# Side-chain edits to a helical minibinder of a Leptolinea DUF4180 protein

The binder covered a mostly helical surface of the DUF4180 domain-containing protein from Leptolinea, where leucines, methionines and glycines lay between charged and polar residues. It was a 64-residue chain of two helices joined by a loop.

Target sequence: MEYNIIELGNKRILECLPDGGIISCENDTLDLVGLCGGEQTEIVLLYHTNLHPDFYDLKTGLAGKVMLKLTNYQIRLAAVIPAKLVGTGRFYEMVIETNRRNDFRVYSTRDEALQWIGKL

Starting binder sequence: WSEEDEEKLRRLLDFFAMYARFVLAELDEEDDDGEGKDGEREEAIEILYELFEEFLKDFRRRRR

Backbone model:
């Protein structure tokens, strides 16, 4: 996974590059956890291009595996995903509910995601 | 059992419960034809069990 480190106020953010790699399994998530440990970050910002399509299909378990692992390591995730890719099905409904939490949120723009992170 | 461990466990359980609810709702939609694919439903439920077991193993290991 290729990435940048962003400083936002007192927060250190691991930003995955849009073409930096794809998370498709639990091992890819563990690699991301390792990068966060090495960079001393507890916040990840990533893009729809970093997510295997199975992420949007809840019954595959990918989203569950990714988010439970990150939460277990106390890493918060902001995902920048265009509304048309979020859709209007069960993934969308999950997004509505998870956007009321502070462990995983989905926004359509980077600026919106950074605004949420700034309030953490 | 620390206050931080309890809060972490609560967040993990709340997320799992939410995720499982949406998976089960999605499987119900695929049964609109009244039959559905029993293999797909059974496999998705097995994935939820595996996810729950992995979460418990990870949480227990990190406590110690």

In the starting model, the binder's first helix ran from target N72, across L68 and M94, to K59 and R90. Its second helix lay along the target stretch from T60 to Y73.

All structures were computed, and changes in binding reflect how a structure predictor rated each interface, not any measurement. Each design was compared with its parent, the best design up to that point. Edits always refer to binder residues.

## 1. Y19Q

Y19Q ranked worse than the parent. The tyrosine, on the first helix, had lain against target L58, G61, A63, G64 and M94 and hydrogen-bonded to the backbone of L58 and G61. With glutamine, the binder could not be placed reliably. A smaller, flexible amide probably could not replace a ring that both covered this surface and reached its backbone.

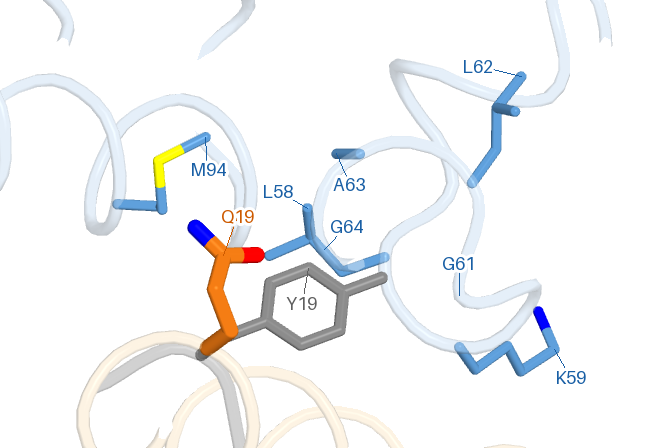
Y19Q near target L58, G61, A63, G64 and M94, with the old side chain in gray, the new one in orange and target residues in blue. Only one of the repeated predictions is pictured each time, with dashes for its possible hydrogen bonds; the description keeps to bonds found in a majority of the models.

## 2. A25L

A25L was predicted to be neutral. The alanine, on the first helix, had only grazed target R90, whereas leucine rested against it. Extra nonpolar contact with this arginine apparently offered little.

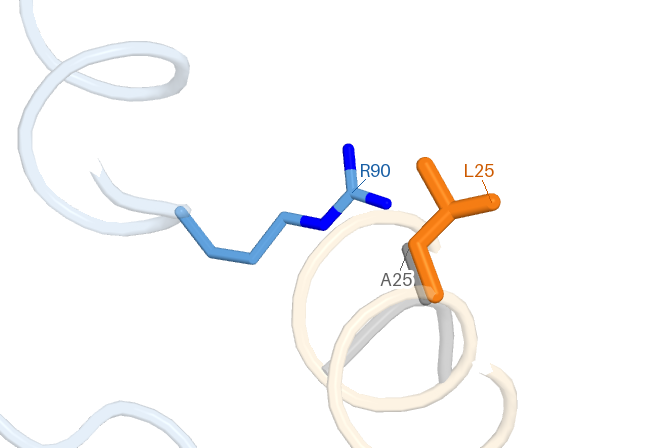
A25L beside target R90.

## 3. V23K

With V23K, the design came out far behind in the prediction. The first-helix valine had fitted against target L58 and K59, and the lysine variant had no dependable binding mode. A long, positively charged side chain was probably ill suited to a site between a leucine and another lysine.

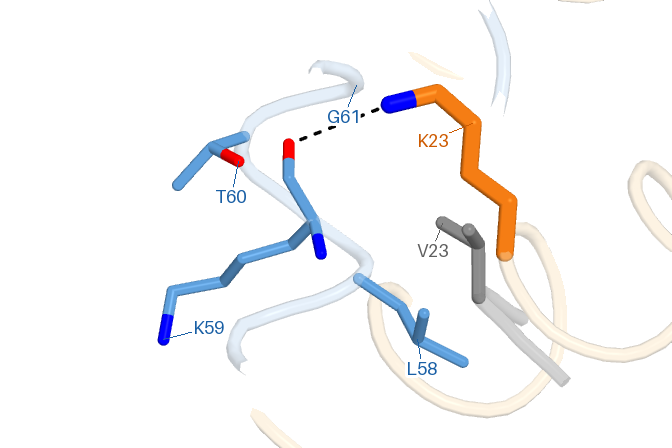
V23K with target L58, K59, T60 and G61.

## 4. L51Y

L51Y ranked lower. From the second helix, the leucine had contacted target G64, K65 and L68; with tyrosine, the model of the complex became uncertain. A glycine lets a partner approach the target helix closely, so there may have been too little room for a rigid ring.

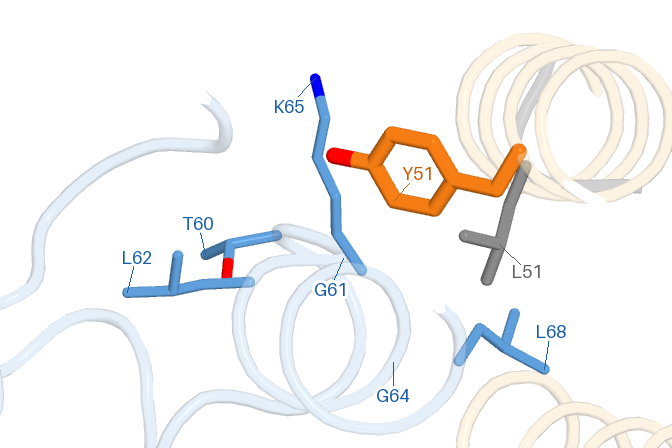
L51Y facing target G64, K65 and L68.

## 5. A25E

A25E ranked far better and became the parent. Where alanine had hardly reached target R90, glutamate formed a salt bridge with it, despite the like charge of target E93 nearby. Since leucine here had been neutral, charge pairing was the likely source of the gain. Farther away, binder R11 exchanged a hydrogen bond to target R101 for a salt bridge with D103, and binder F55 met target L68 and N72.

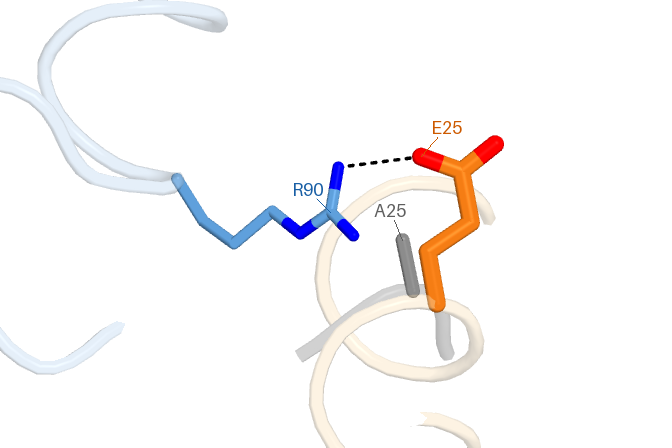
A25E beside target R90.

## 6. E40L

E40L was predicted to be strongly deleterious. This second-helix glutamate had lain against target K59 and formed a salt bridge with it, while leucine made no lasting contact with the target. The bridge from binder R11 to target D103 also disappeared. The acid probably helped secure this end of the binder.

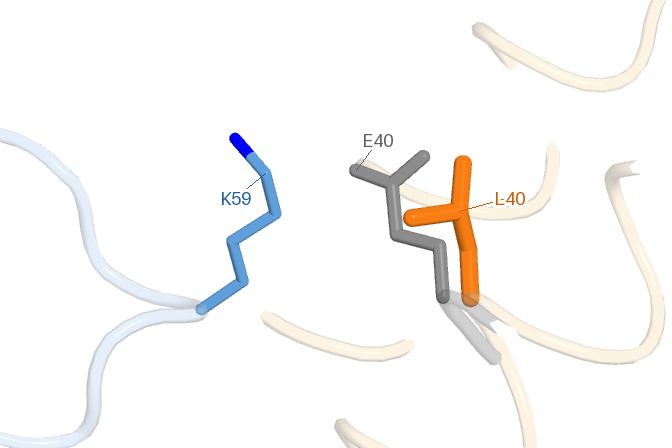
E40L near target K59.

## 7. K8V

K8V came out ahead in the prediction and was carried forward. The lysine, early in the first helix, had touched target N72 and hydrogen-bonded to its backbone. Valine rested against target Q74 instead, and binder D14 and M18 gained contacts with target R101. A compact, uncharged side chain may have suited this edge better, even at the cost of a hydrogen bond.

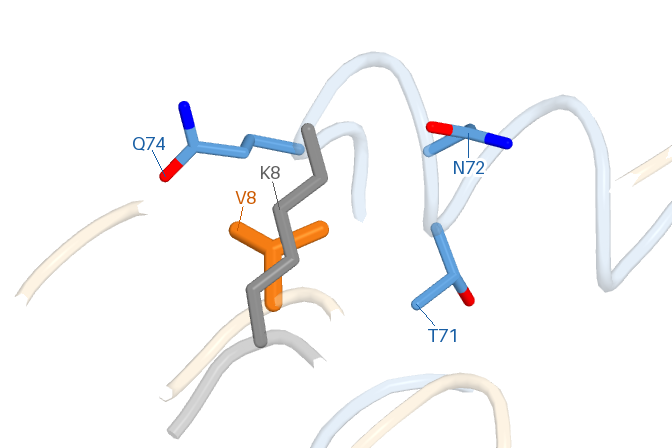
K8V with target T71, N72 and Q74.

## 8. F22L

F22L ranked higher and gave the next parent. In the first helix, phenylalanine had contacted target E93, M94 and E97. Leucine kept E93 and M94 but touched L58 in place of E97, while binder F15 reached target T98 and the contacts of binder D14 and M18 with R101 were lost. The smaller, branched side chain may have fitted more snugly between the target's leucine and methionine.

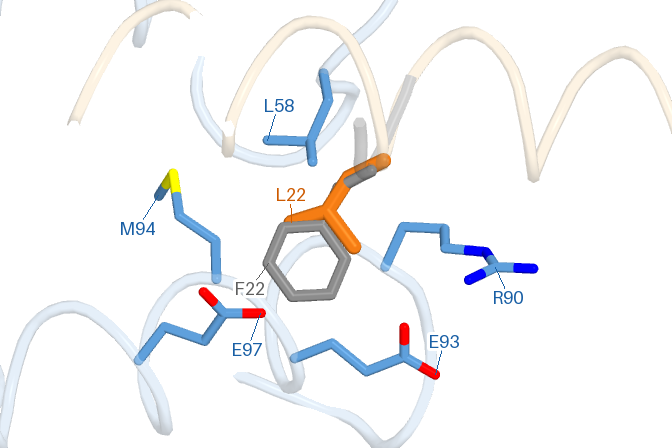
F22L among target L58, R90, E93, M94 and E97.

## 9. L12F, D14P and E29Q

Together, L12F, D14P and E29Q ranked far worse. All three lay in the first helix. Leucine had contacted target L68, T71 and N72, of which phenylalanine retained only L68, and glutamine reduced a salt bridge with target R90 to a hydrogen bond. Proline touched target R101 more than aspartate had, but tends to distort helices. Any of the three could have contributed.

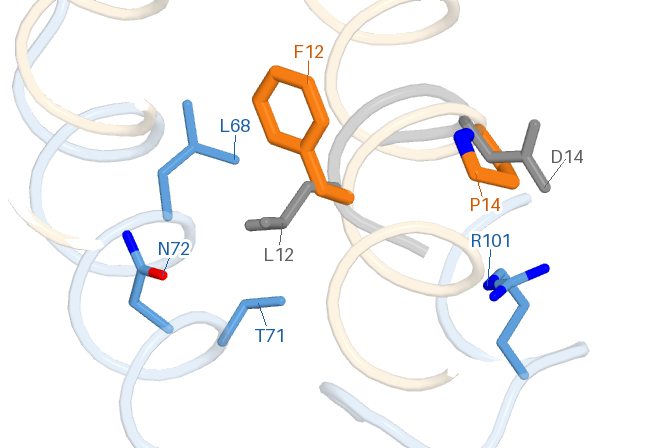
L12F and D14P with target L68, T71, N72 and R101.

## 10. E3P

E3P left the ranking essentially unchanged. Neither residue made a persistent contact with the target. Proline is often tolerated in the opening turn of a helix, where its missing backbone amide hydrogen costs little.

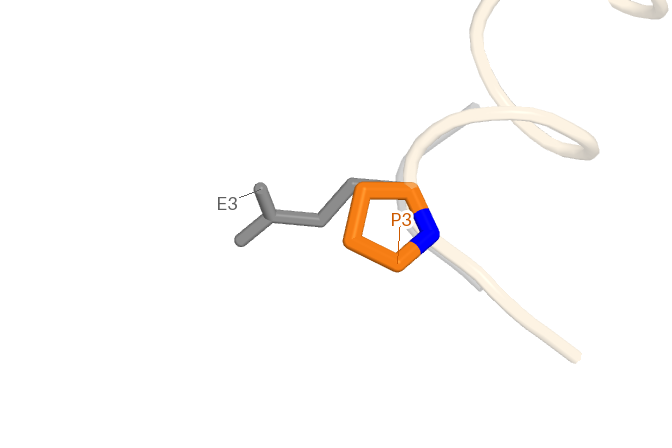
E3P, with no target residue close enough to be drawn.

## 11. Y19R, I47V and R62E

The design with Y19R, I47V and R62E came out far behind, and its placement on the target was unreliable. It had given up the tyrosine's broad contact around target L58 and G64, shortened the isoleucine that touched target T60, and reversed the charge beside target N72 and Y73. The result for Y19Q made loss of the tyrosine a plausible cause, though this design did not isolate it.

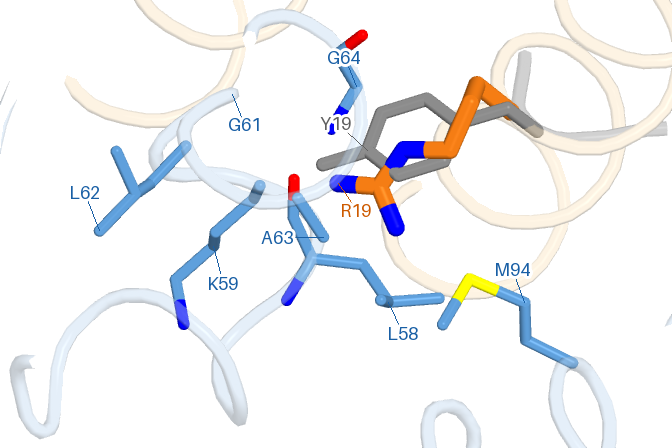
Y19R, laid onto the parent's pose, with target L58, G61, A63, G64 and M94.

## 12. E46A

E46A was neutral in the prediction. This second-helix position had no regular contact with the target before or after, and alanine is readily accommodated in a helix.

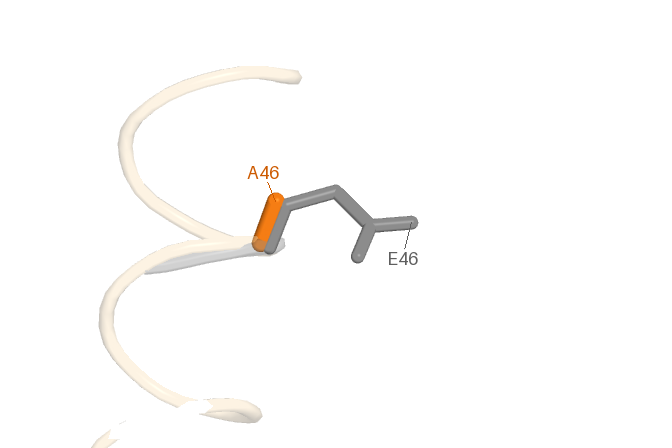
E46A, with no target residue near enough to be shown.

## 13. D14E, E26D and I47M

D14E, E26D and I47M together ranked level with the parent. Binder E14 formed a salt bridge with target R101, and binder D26 formed one with target R90, no longer sitting close to the like-charged target D57. Methionine moved the contact at position 47 from target T60 to K59 and G61, while binder V23 lost touch with K59. The contacts did not explain why the added bridges brought no net gain.

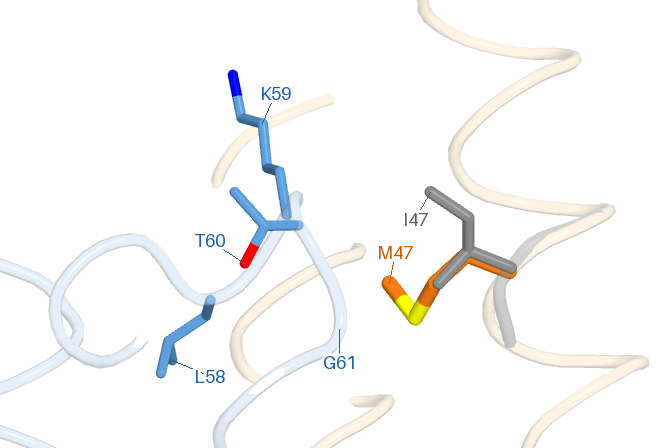
I47M with target L58, K59, T60 and G61.

## 14. E4N, F15V and I47Y

The combination of E4N, F15V and I47Y was predicted to be deleterious. Asparagine lost the glutamate's hydrogen bond to target Q74, and valine kept target M67 and L68 but no longer reached T98. Tyrosine left target T60 for G61 and K65, hydrogen-bonding to the G61 backbone. Reduced nonpolar coverage at position 15 may have mattered, but the effects could not be separated.

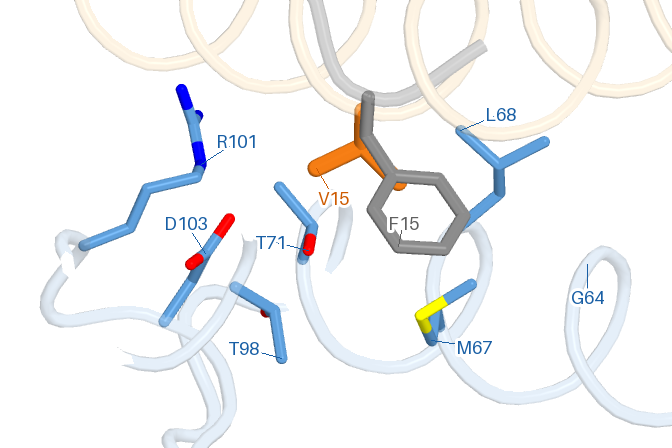
F15V near target M67, L68, T71 and T98.

## 15. F55M

F55M ranked about the same as the parent. On the second helix, methionine preserved both the contact with target L68 and the hydrogen bond from the binder's backbone to target N72. An aromatic ring therefore seemed unnecessary here.

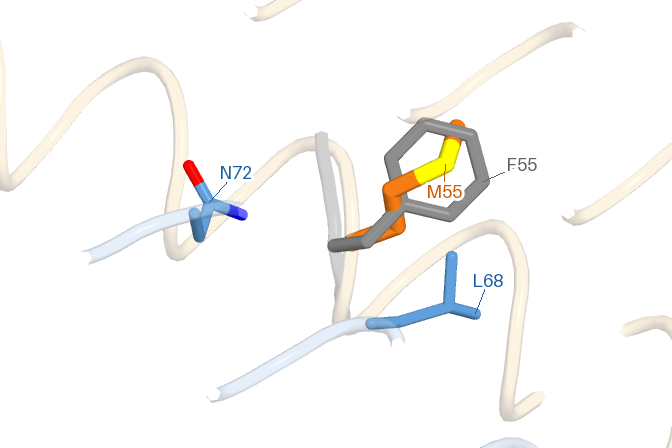
F55M beside target L68 and N72.

## 16. F59H

F59H ranked much lower. The phenylalanine, late in the second helix, had only brushed target N72, and histidine hydrogen-bonded to it. However, binder F15 lost target T98, F55 lost its backbone bond to N72, and R62 lost Y73. The more polar ring may have disturbed how the binder's helices sat, outweighing the new bond.

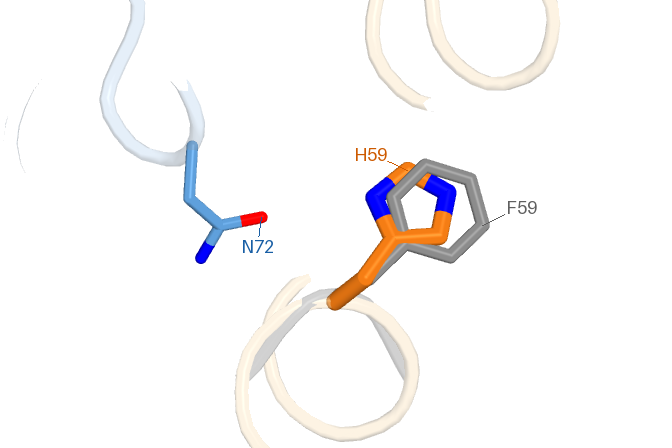
F59H beside target N72.

## 17. E4D, E26Q and I47P

E4D, E26Q and I47P came out far behind in the prediction. The shorter aspartate lost target Q74, while glutamine replaced a like-charge approach to target D57 with a hydrogen bond and touched target K59 and R90. Proline scarcely reached target K59 and T60. Its place within the second helix made it the likeliest cause, although it was not tested alone.

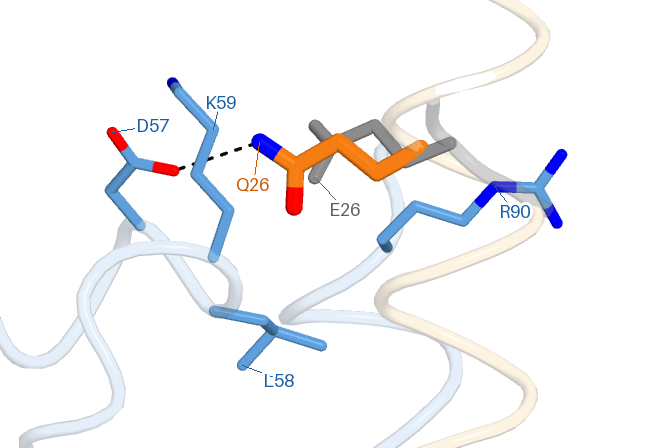
E26Q with target D57, L58, K59 and R90.

## 18. R62Q

R62Q was predicted to be neutral. Near the end of the second helix, glutamine kept the arginine's contact with target Y73 but lost its hydrogen bond to the backbone of target N72. Neither that bond nor the positive charge appeared essential.

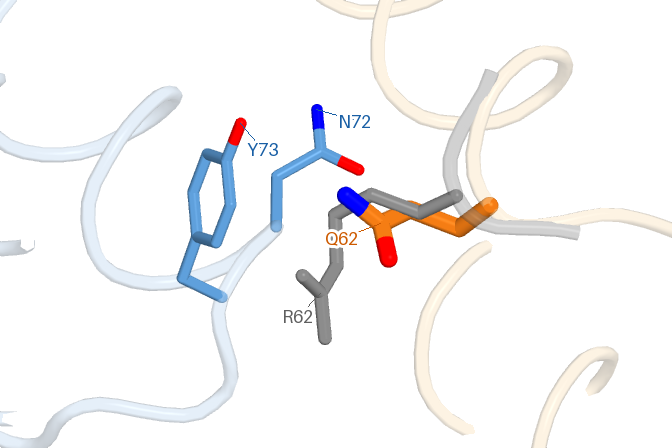
R62Q with target N72 and Y73.

## 19. G36L, I47M and F55M

G36L, I47M and F55M were jointly predicted to be beneficial and were kept. Loop position 36 had no stable target contact with either residue. Binder M47 touched target K59 and G61 in place of T60, and M55 retained target L68 but lost the backbone bond to N72. Binder D58 made such a bond instead, and E30 gained a salt bridge with target K59. F55M had been neutral alone and I47M had been part of a neutral design, so no single edit could be credited.

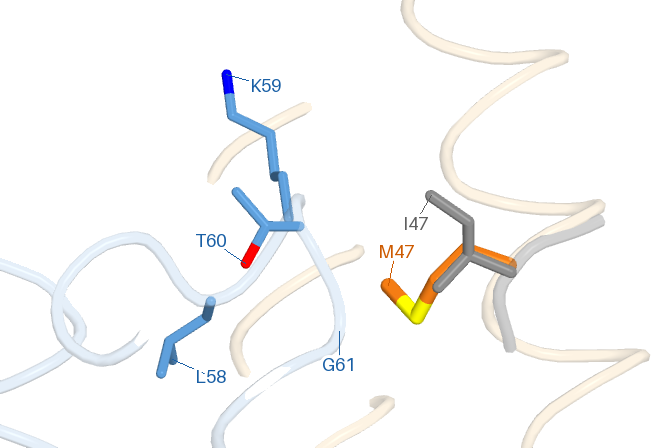
I47M near target L58, K59, T60 and G61.

## The resulting design

Design 19 was the best overall, carrying K8V, F22L, A25E, G36L, I47M and F55M. It ranked far above the starting design, and its interface was modelled with confidence.

Final binder sequence: WSEEDEEVLRRLLDFFAMYARLVLEELDEEDDDGELKDGEREEAIEMLYELFEEMLKDFRRRRR

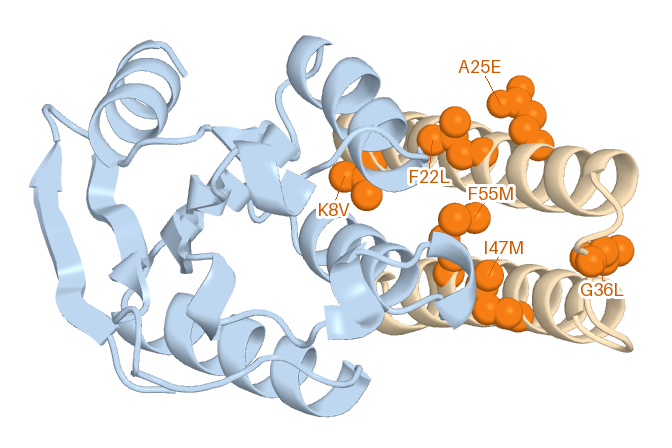
The whole final complex, with the target in pale blue, the binder in pale orange and the side chains that differ from the start as orange spheres.

## What the predictions favored at this target

The predictions favored closely fitted, largely nonpolar side chains over target L58, G64, M67, L68 and M94. On the binder, these were tyrosine at 19, which also bonded to the target's backbone, leucine at 22 and 51, valine at 23, and either phenylalanine or methionine at 55. Binder L12 and F15 extended this surface, though they were only edited in combinations. At the edges, valine was preferred to lysine at 8, and phenylalanine to histidine at 59.

Target R90 and K59 called for acidic partners. Glutamates at binder positions 25 and 40 had the clearest support, and E29 and E30 made further salt bridges in the final model. Binder positions 3, 46 and 62 tolerated the substitutions tried.

The edits to avoid were those that removed the ring at 19, put lysine at 23, enlarged 51 to tyrosine or took the acid from 40. Proline within a helix appeared only in poorly ranked combinations. Extra hydrogen bonds or salt bridges did not by themselves guarantee better predicted binding.